Q: The target is an AbiEi antitoxin, a transcriptional regulator of a type IV toxin-antitoxin system from Pseudomonadota.

Target sequence: MRSIPQAILERSQSQGEGGVLAPKEFLHLGSRAAVDQAFCRLAKAGQLMRIARGIYVAPVRDKDQARAPSAESLVKSIAAQGKQCISLDGAQAAKSMGLTRAASSKEVYLTTGRSKRLVVGSRTIYFQHAPYWLFSLGATPAGDALRAMAWVGEDQAENSAQKLRRHLAKVDWESLGSVRASLPSWMATALGRAAVLNELR

Starting minibinder: NIAEEFKNPELRRIAEQFEDKLYDDDDDDDEDDEEEYRRLRNELLSLLKRLERLADDEEERRLVRLLRRQFIWEYRR

Co-folded model of the target and the binder:
Amino acid sequence: MRSIPQAILERSQSQGEGGVLAPKEFLHLGSRAAVDQAFCRLAKAGQLMRIARGIYVAPVRDKDQARAPSAESLVKSIAAQGKQCISLDGAQAAKSMGLTRAASSKEVYLTTGRSKRLVVGSRTIYFQHAPYWLFSLGATPAGDALRAMAWVGEDQAENSAQKLRRHLAKVDWESLGSVRASLPSWMATALGRAAVLNELR
Amino acid sequence: NIAEEFKNPELRRIAEQFEDKLYDDDDDDDEDDEEEYRRLRNELLSLLKRLERLADDEEERRLVRLLRRQFIWEYRR
Repeated sequence: MRSIPQAILERSQSQGEGGVLAPKEFLHLGSRAAVDQAFCRLAKAGQLMRIARGIYVAPVRDKDQARAPSAESLVKSIAAQGKQCISLDGAQAAKSMGLTRAASSKEVYLTTGRSKRLVVGSRTIYFQHAPYWLFSLGATPAGDALRAMAWVGEDQAENSAQKLRRHLAKVDWESLGSVRASLPSWMATALGRAAVLNELR
Repeated sequence: NIAEEFKNPELRRIAEQFEDKLYDDDDDDDEDDEEEYRRLRNELLSLLKRLERLADDEEERRLVRLLRRQFIWEYRR
């Protein structure tokens, strides 16, 4: 016969690293108060970590040590559980593609879900709500370029488009151009002008 | 996290309020979500307008523009 805390822990173990848990998932086992108390007690005992309001995760145990789950595992779990598109923001891609020399130390993900902030051990991970068009090309070099251009912003639109035209392989540049109609006017304009100025047909 | 980049403590305080409201994971009640949405939107817009009035140099204005972009993405329909 399983107690509420035991059911929570067994679920966390079956989910693996980064599996998130919410009290609402366990209301079939007891009152909201009893479930909330169970989560609170498990968190105080160090068997769960509260990473946001109503969101818990188990620490990853490796021999006698425990650590917070990786950001990647949390992102995968949250995307799967909530049917959300989640991508890293454009900062790293902007740097690698030469659109900026600035580095970002912040962990920012774009999501089609609600904006939220997760505190995971000593790290803070930001999820920022973003429009669907930022995800339209998926996890491809063209998709990375789209998010990079959005990250550097409208002030750099023309310069960014020129640099992307030179940086991207032909197939990726063409993919970026194929979604121009779904982009904000400032972005579509810059990409269109870069295509005309370059004879990349 | 943008808030911590403001060197002016008054701007930083306002930006922290903005980010806390933006990332606050409020209740998912069945109450009038449209009324709550409008109230939060108006509160965030008010904080943005204060930041825009108080920003005094180009770096501060750049940081405020980043906060405005977050607002637009969150509340664009």

All structures and binding changes here are computed, not measured.

In the binder, Asp20 forms a salt bridge with target Arg117, which Glu19 grazes, while Ile2 and Glu5 brush target Lys106. Is predicted binding better or worse with Ile2Leu, Glu5Gln, Glu19Gln and Asp20Ile?

A: Worse, with no reliable placement on the target. Removing two acids near Arg117 may cost electrostatic attraction.

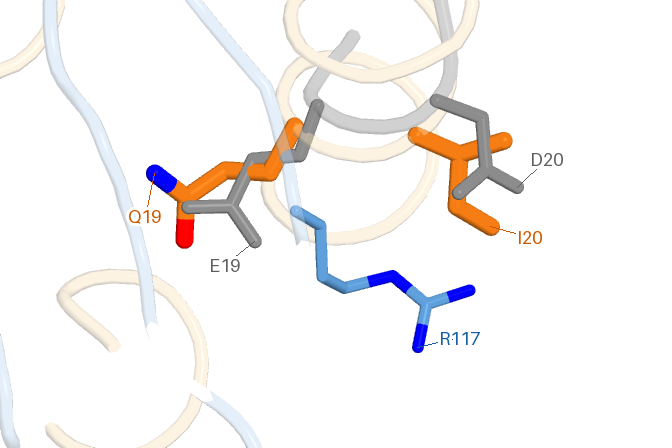
Asp20Ile and Glu19Gln beside Arg117, with old side chains gray, new ones orange and target residues blue. The close-ups each come from a single predicted structure, whose polar contacts are dashed; the text goes by what most predictions agree on, which may be fewer bonds.

Q: Asn1 touches target Lys106 and Tyr126; Leu22 grazes target Ser115, which Glu74 hydrogen-bonds. Do Asn1Arg, Leu22Met and Glu74Asp compromise predicted binding?

A: Yes, severely, and the docking is uncertain. Arginine may repel Lys106, and aspartate has less reach than glutamate.

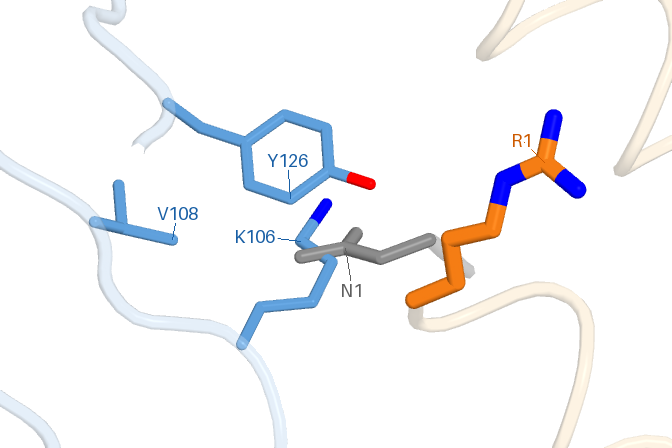
Asn1Arg near target Lys106, Val108 and Tyr126.

Q: Glu4 and Glu5 skim target Lys106, and Asp32 has no lasting contact. What's the predicted verdict on Glu4Asp, Glu5Leu and Asp32Glu?

A: No real change, so the starting design remains the incumbent. Asp4 pairs with Lys106 and Leu5 meets target Trp151, but losses elsewhere, including Asn1's hydrogen bond, may offset that.

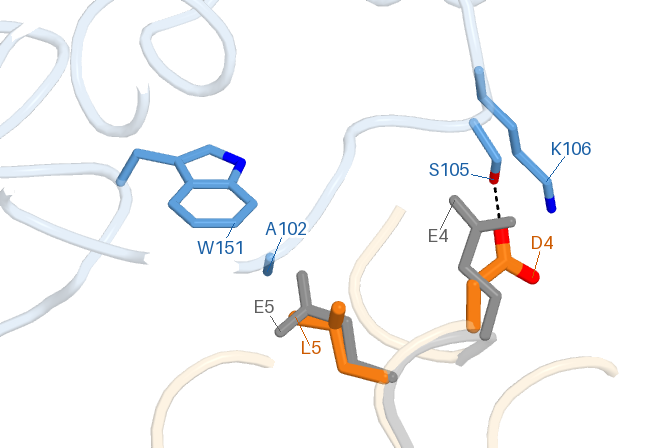
Glu4Asp and Glu5Leu near target Lys106 and Trp151.

Q: Tyr23 lies against target residues 115–117 and Tyr126, Gln70 against target Gln128, and Trp73 against target Ala130, Pro131 and Leu134. Do Tyr23Trp, Gln70Ser and Trp73Leu model better or worse?

A: Much worse, with no dependable complex. Leucine probably covers that nonpolar patch less fully, and tryptophan may crowd position 23.

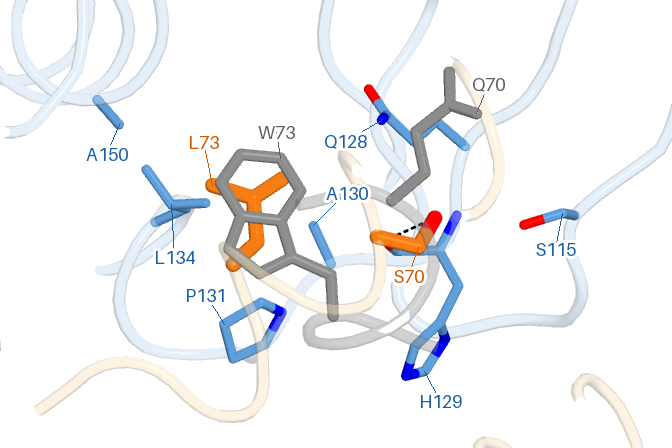
Trp73Leu and Gln70Ser near target Gln128, Pro131 and Leu134.

Q: Around the well-packed Tyr23, Leu22 brushes target Ser115, Asp26 brushes target Arg53, and Asp27 holds nothing steadily. Are Leu22Tyr, Tyr23Glu, Asp26Ser and Asp27Gly expected to compromise binding?

A: Yes, greatly; no clear binding mode emerges. Losing the aromatic ring at 23 is one plausible cause.

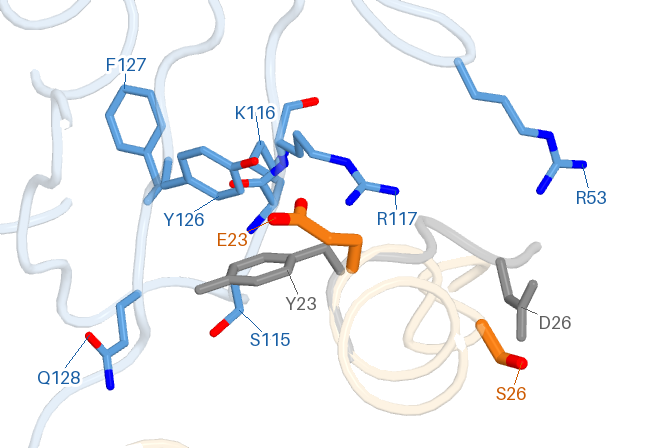
Tyr23Glu and Asp26Ser near target Arg53, Arg117 and Tyr126.

Q: Glu4 grazes target Lys106, Asp28 grazes target Lys24, and Arg69 hydrogen-bonds to target Ala150's backbone. What's the computed verdict on Glu4Ser, Asp28Tyr and Arg69Tyr?

A: Strongly unfavorable, with placement unresolved. Two acids disappear near lysines, and tyrosine may not reproduce arginine's backbone bond.

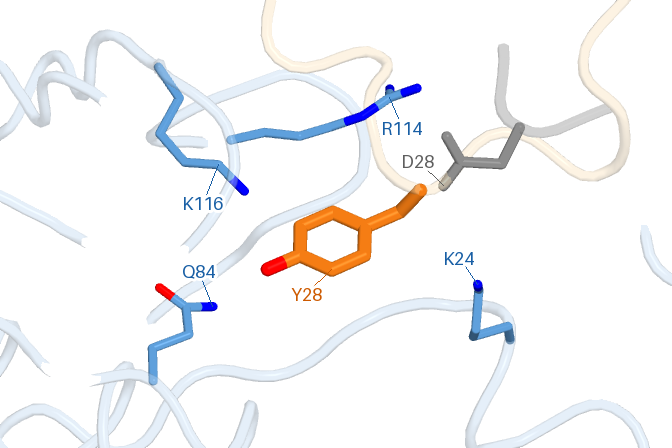
Asp28Tyr near target Lys24, Arg114 and Lys116.

Q: Glu5 also skims target Lys106. Is predicted binding better or worse if Asp28Tyr comes with Glu5Thr and Arg69Ile, again replacing the bond donor to target Ala150?

A: Far worse, without a trustworthy model. Isoleucine's side chain cannot donate that bond, but the recurring Asp28Tyr could equally be responsible.

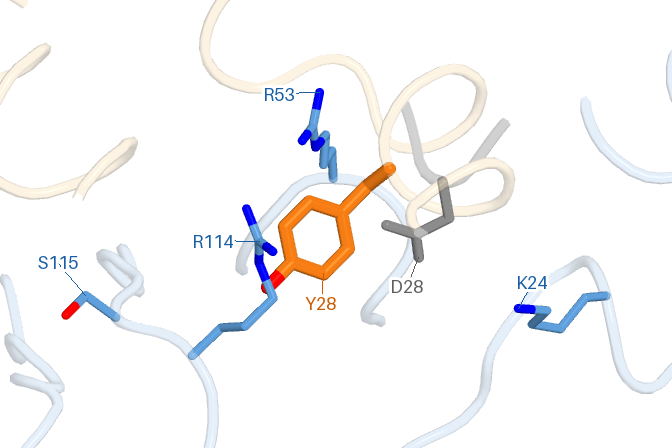
Asp28Tyr near target Lys24, Arg53 and Arg114.

Q: Asp24 lacks a steady partner, and Asp25 just reaches target Arg114 and Lys116. Do Asp24Pro and Asp25Asn compromise predicted binding?

A: No, they improve it greatly, and this variant becomes the incumbent. Pro24 makes a backbone hydrogen bond with target Arg117, while Asn25 bonds to the backbones of target Ile51, Arg53 and Arg117. Proline may stiffen the loop, and asparagine's amide can donate hydrogen bonds where aspartate's carboxylate cannot. Asp20's salt bridge is lost.

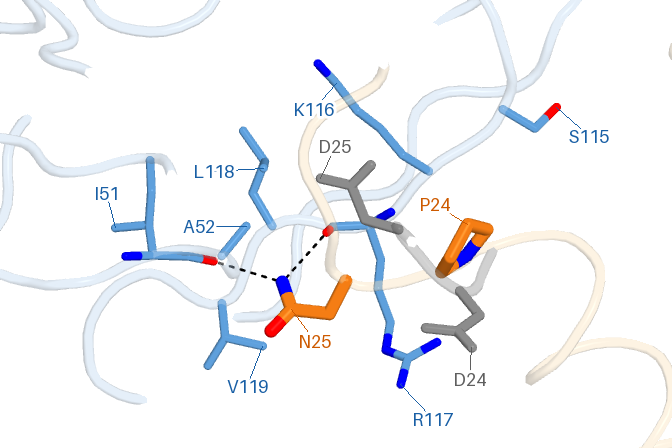
Asp24Pro and Asp25Asn near target Ile51, Ala52 and Arg117.

Q: Now Asn1 grazes target Lys106 and Tyr126, Tyr23 rests on target residues 115–116 and 126–128, Asp26 leans on target Arg53, and Arg62 is unengaged. What's the predicted verdict on Asn1Met, Tyr23Phe, Asp26His and Arg62Ser?

A: Favorable, and all four carry forward. Met1 settles against Tyr126, perhaps adding hydrophobic contact. Phe23 keeps tyrosine's contacts, suggesting the hydroxyl is dispensable. His26 stays on Arg53, and Ser62 holds nothing steadily.

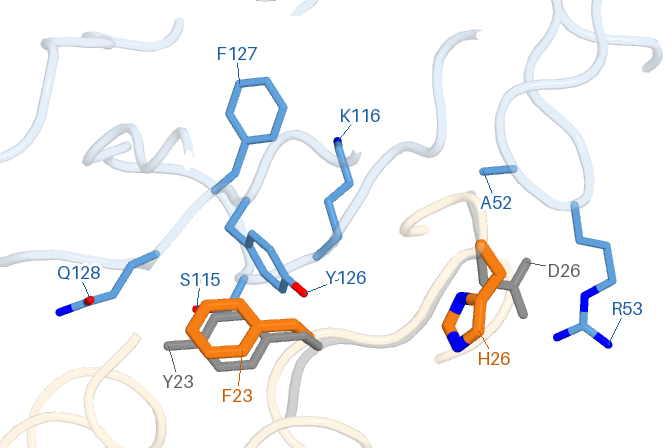
Tyr23Phe and Asp26His near target Arg53, Tyr126 and Phe127.

Q: Phe23 occupies that same site, Asp28 pairs with target Lys116, Arg65 pairs with target Asp155, and Ser62 is free. Do Phe23Trp, Asp28Glu, Ser62Ala and Arg65Glu model better or worse than the incumbent?

A: Much worse, with no convincing arrangement. Glu65 would likely repel Asp155, and tryptophan at 23 features in another poor variant.

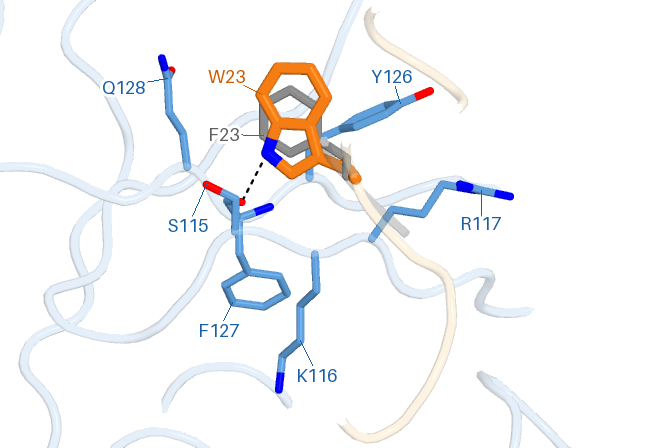
Phe23Trp near target Lys116, Arg117 and Tyr126.

Q: Asn25 bonds to the target's backbone, Arg65 pairs with target Asp155, and Glu74 engages target Arg114 and Ser115. Do Asn25Asp, Arg65Lys and Glu74Asp compromise predicted binding?

A: Yes, heavily. Lys65 keeps its salt bridge, but Asp25 loses the bonds to target Ile51 and Arg117, and Asp74 retains only one bond to Ser115. The missing amide and shorter acid are both suspects.

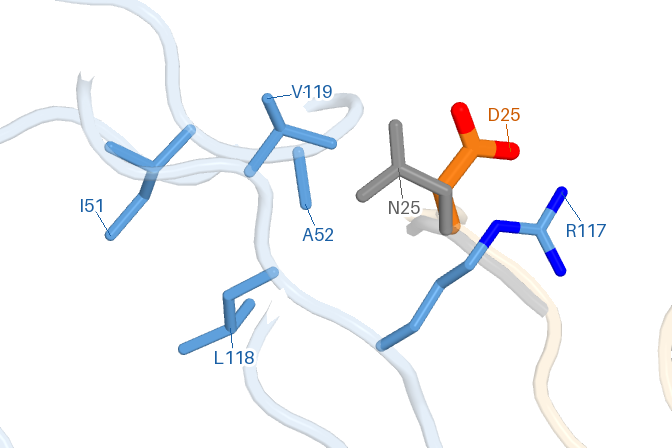
Asn25Asp near target Ile51, Ala52 and Arg117.

Q: Glu5 and Leu66 have no stable contacts, and His26 rests on target Arg53. What's the computed verdict on Glu5Leu, His26Gln and Leu66Lys?

A: Stronger binding, making this the incumbent. Leu5 and Lys66 flank target Trp151, joined by Ile2. Lys66 also bonds to the backbones of target Trp151 and Val152, and Gln26 hydrogen-bonds to Arg53. Enclosing the tryptophan probably helps, although Glu5Leu also appears in an earlier neutral variant.

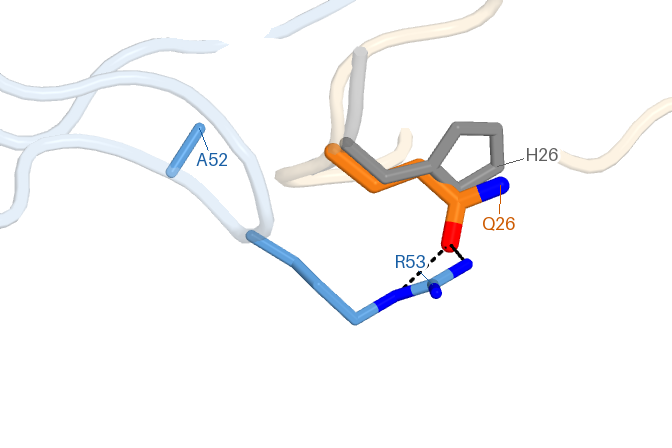
His26Gln beside target Ala52 and Arg53.

Q: Asp28 lies against target Arg114, and Glu31 has no regular partner. Is predicted binding better or worse with Asp28Ile and Glu31Arg?

A: About equal, so neither is kept. Ile28 preserves the packing, which suggests that charge is optional there. Arg31 approaches the like-charged Arg114 without an evident net penalty.

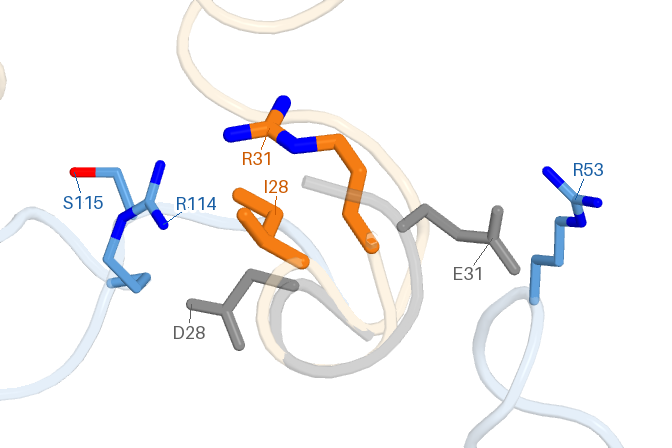
Asp28Ile and Glu31Arg near target Arg53 and Arg114.

Q: Pro24 bonds to target Arg117, Asp29 pairs with target Lys24, Arg69 bonds to target Ala150 and Trp151, and Trp73 covers the target's Pro131 patch. Are Pro24Lys, Asp29Tyr, Arg69Tyr and Trp73Tyr expected to compromise binding?

A: Yes, badly. The binder's Lys24 and Tyr69 lose those backbone bonds, and Tyr29 trades its salt bridge for contact with target Arg53. Tyr73 bonds to target His129 but covers less of the patch. Several anchors seem to loosen together.

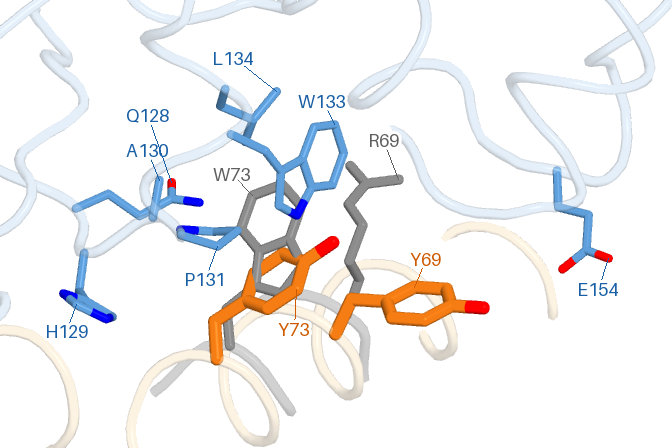
Trp73Tyr and Arg69Tyr near target His129, Pro131 and Glu154.

Q: Ile2 and Lys66 touch target Trp151, Asp27 pairs with target Lys24, and Gln70 bonds to target Gln128. What's the predicted verdict on Ile2Glu, Asp27Ala, Lys66Glu and Gln70Glu?

A: Weaker binding. Glu2 shifts to target Ser105 and Lys106, Ala27 keeps its backbone bond but no salt bridge, Glu66 disengages, and Glu70 only skims Gln128. Uncovering Trp151 may contribute.

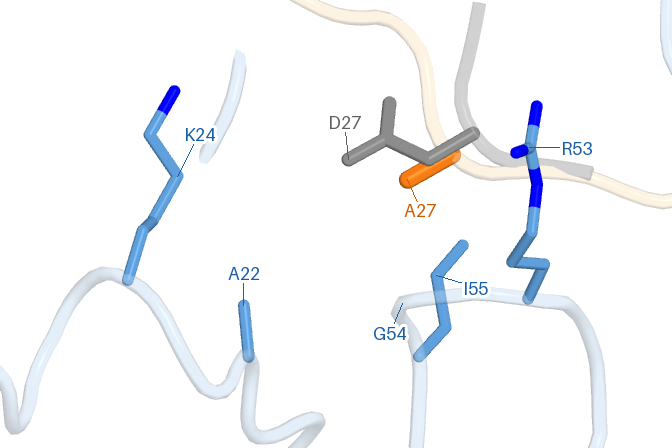
Asp27Ala near target Lys24, Arg53 and Gly54.

Q: Met1 packs against target Lys106, Val108 and Tyr126, Glu4 bonds to target Ser104 and Ser105, and Phe23 reaches target residues 126–128. Do Met1Leu, Glu4Phe and Phe23Ile model better or worse?

A: Far worse. Leu1 moves toward target Gln128, Phe4 exchanges hydrogen bonds for packing, and Ile23 misses target Phe127. Arg65 also loses its salt bridge, so the disturbance may spread beyond the substitutions.

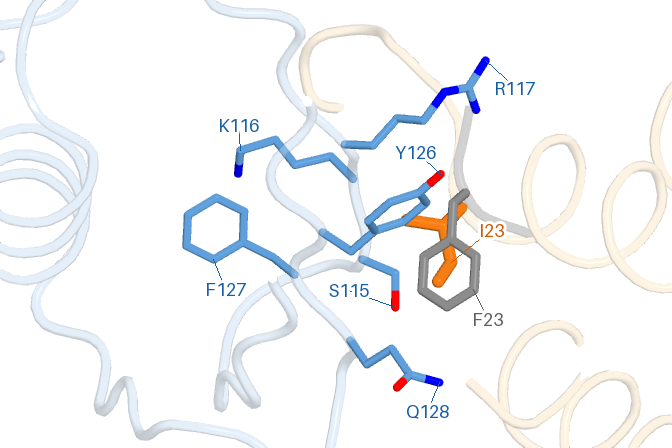
Phe23Ile near target Tyr126, Phe127 and Gln128.

Q: Which design comes out best?

A: The incumbent carrying Asn1Met, Glu5Leu, Tyr23Phe, Asp24Pro, Asp25Asn, Asp26Gln, Arg62Ser and Leu66Lys. It has a confidently modelled interface and far better predicted binding than the start.

Final sequence: MIAELFKNPELRRIAEQFEDKLFPNQDDDDEDDEEEYRRLRNELLSLLKRLERLADDEEERSLVRKLRRQFIWEYRR

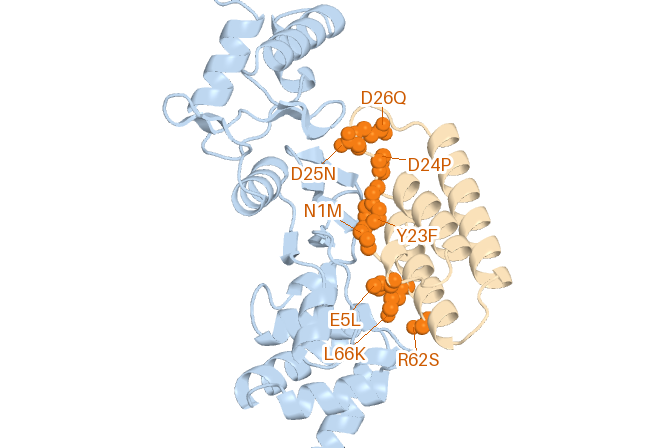
The final complex, with the target pale blue, the binder pale orange and changed side chains as orange spheres.

Q: What does this target want from a binder?

A: The predictions favor a loop fastened to the target's backbone at Ile51, Arg53 and Arg117, with a six-membered aromatic ring at binder position 23, proline at 24 and asparagine at 25. Around target Trp151, they favor hydrophobic side chains at binder positions 2 and 5, and long, basic hydrogen-bond donors at 66 and 69. Binder Met1 packs on target Tyr126, Arg65 pairs with target Asp155, Trp73 covers the target's nonpolar Pro131 patch, and Glu4 and Glu74 bond to target serines.

Because substitutions come in groups, individual effects remain uncertain. Still, the predictions argue against tryptophan or nonaromatic residues at binder position 23, aspartate at 25 or 74, acids at 65 or 66, replacing Arg69, and shrinking Trp73.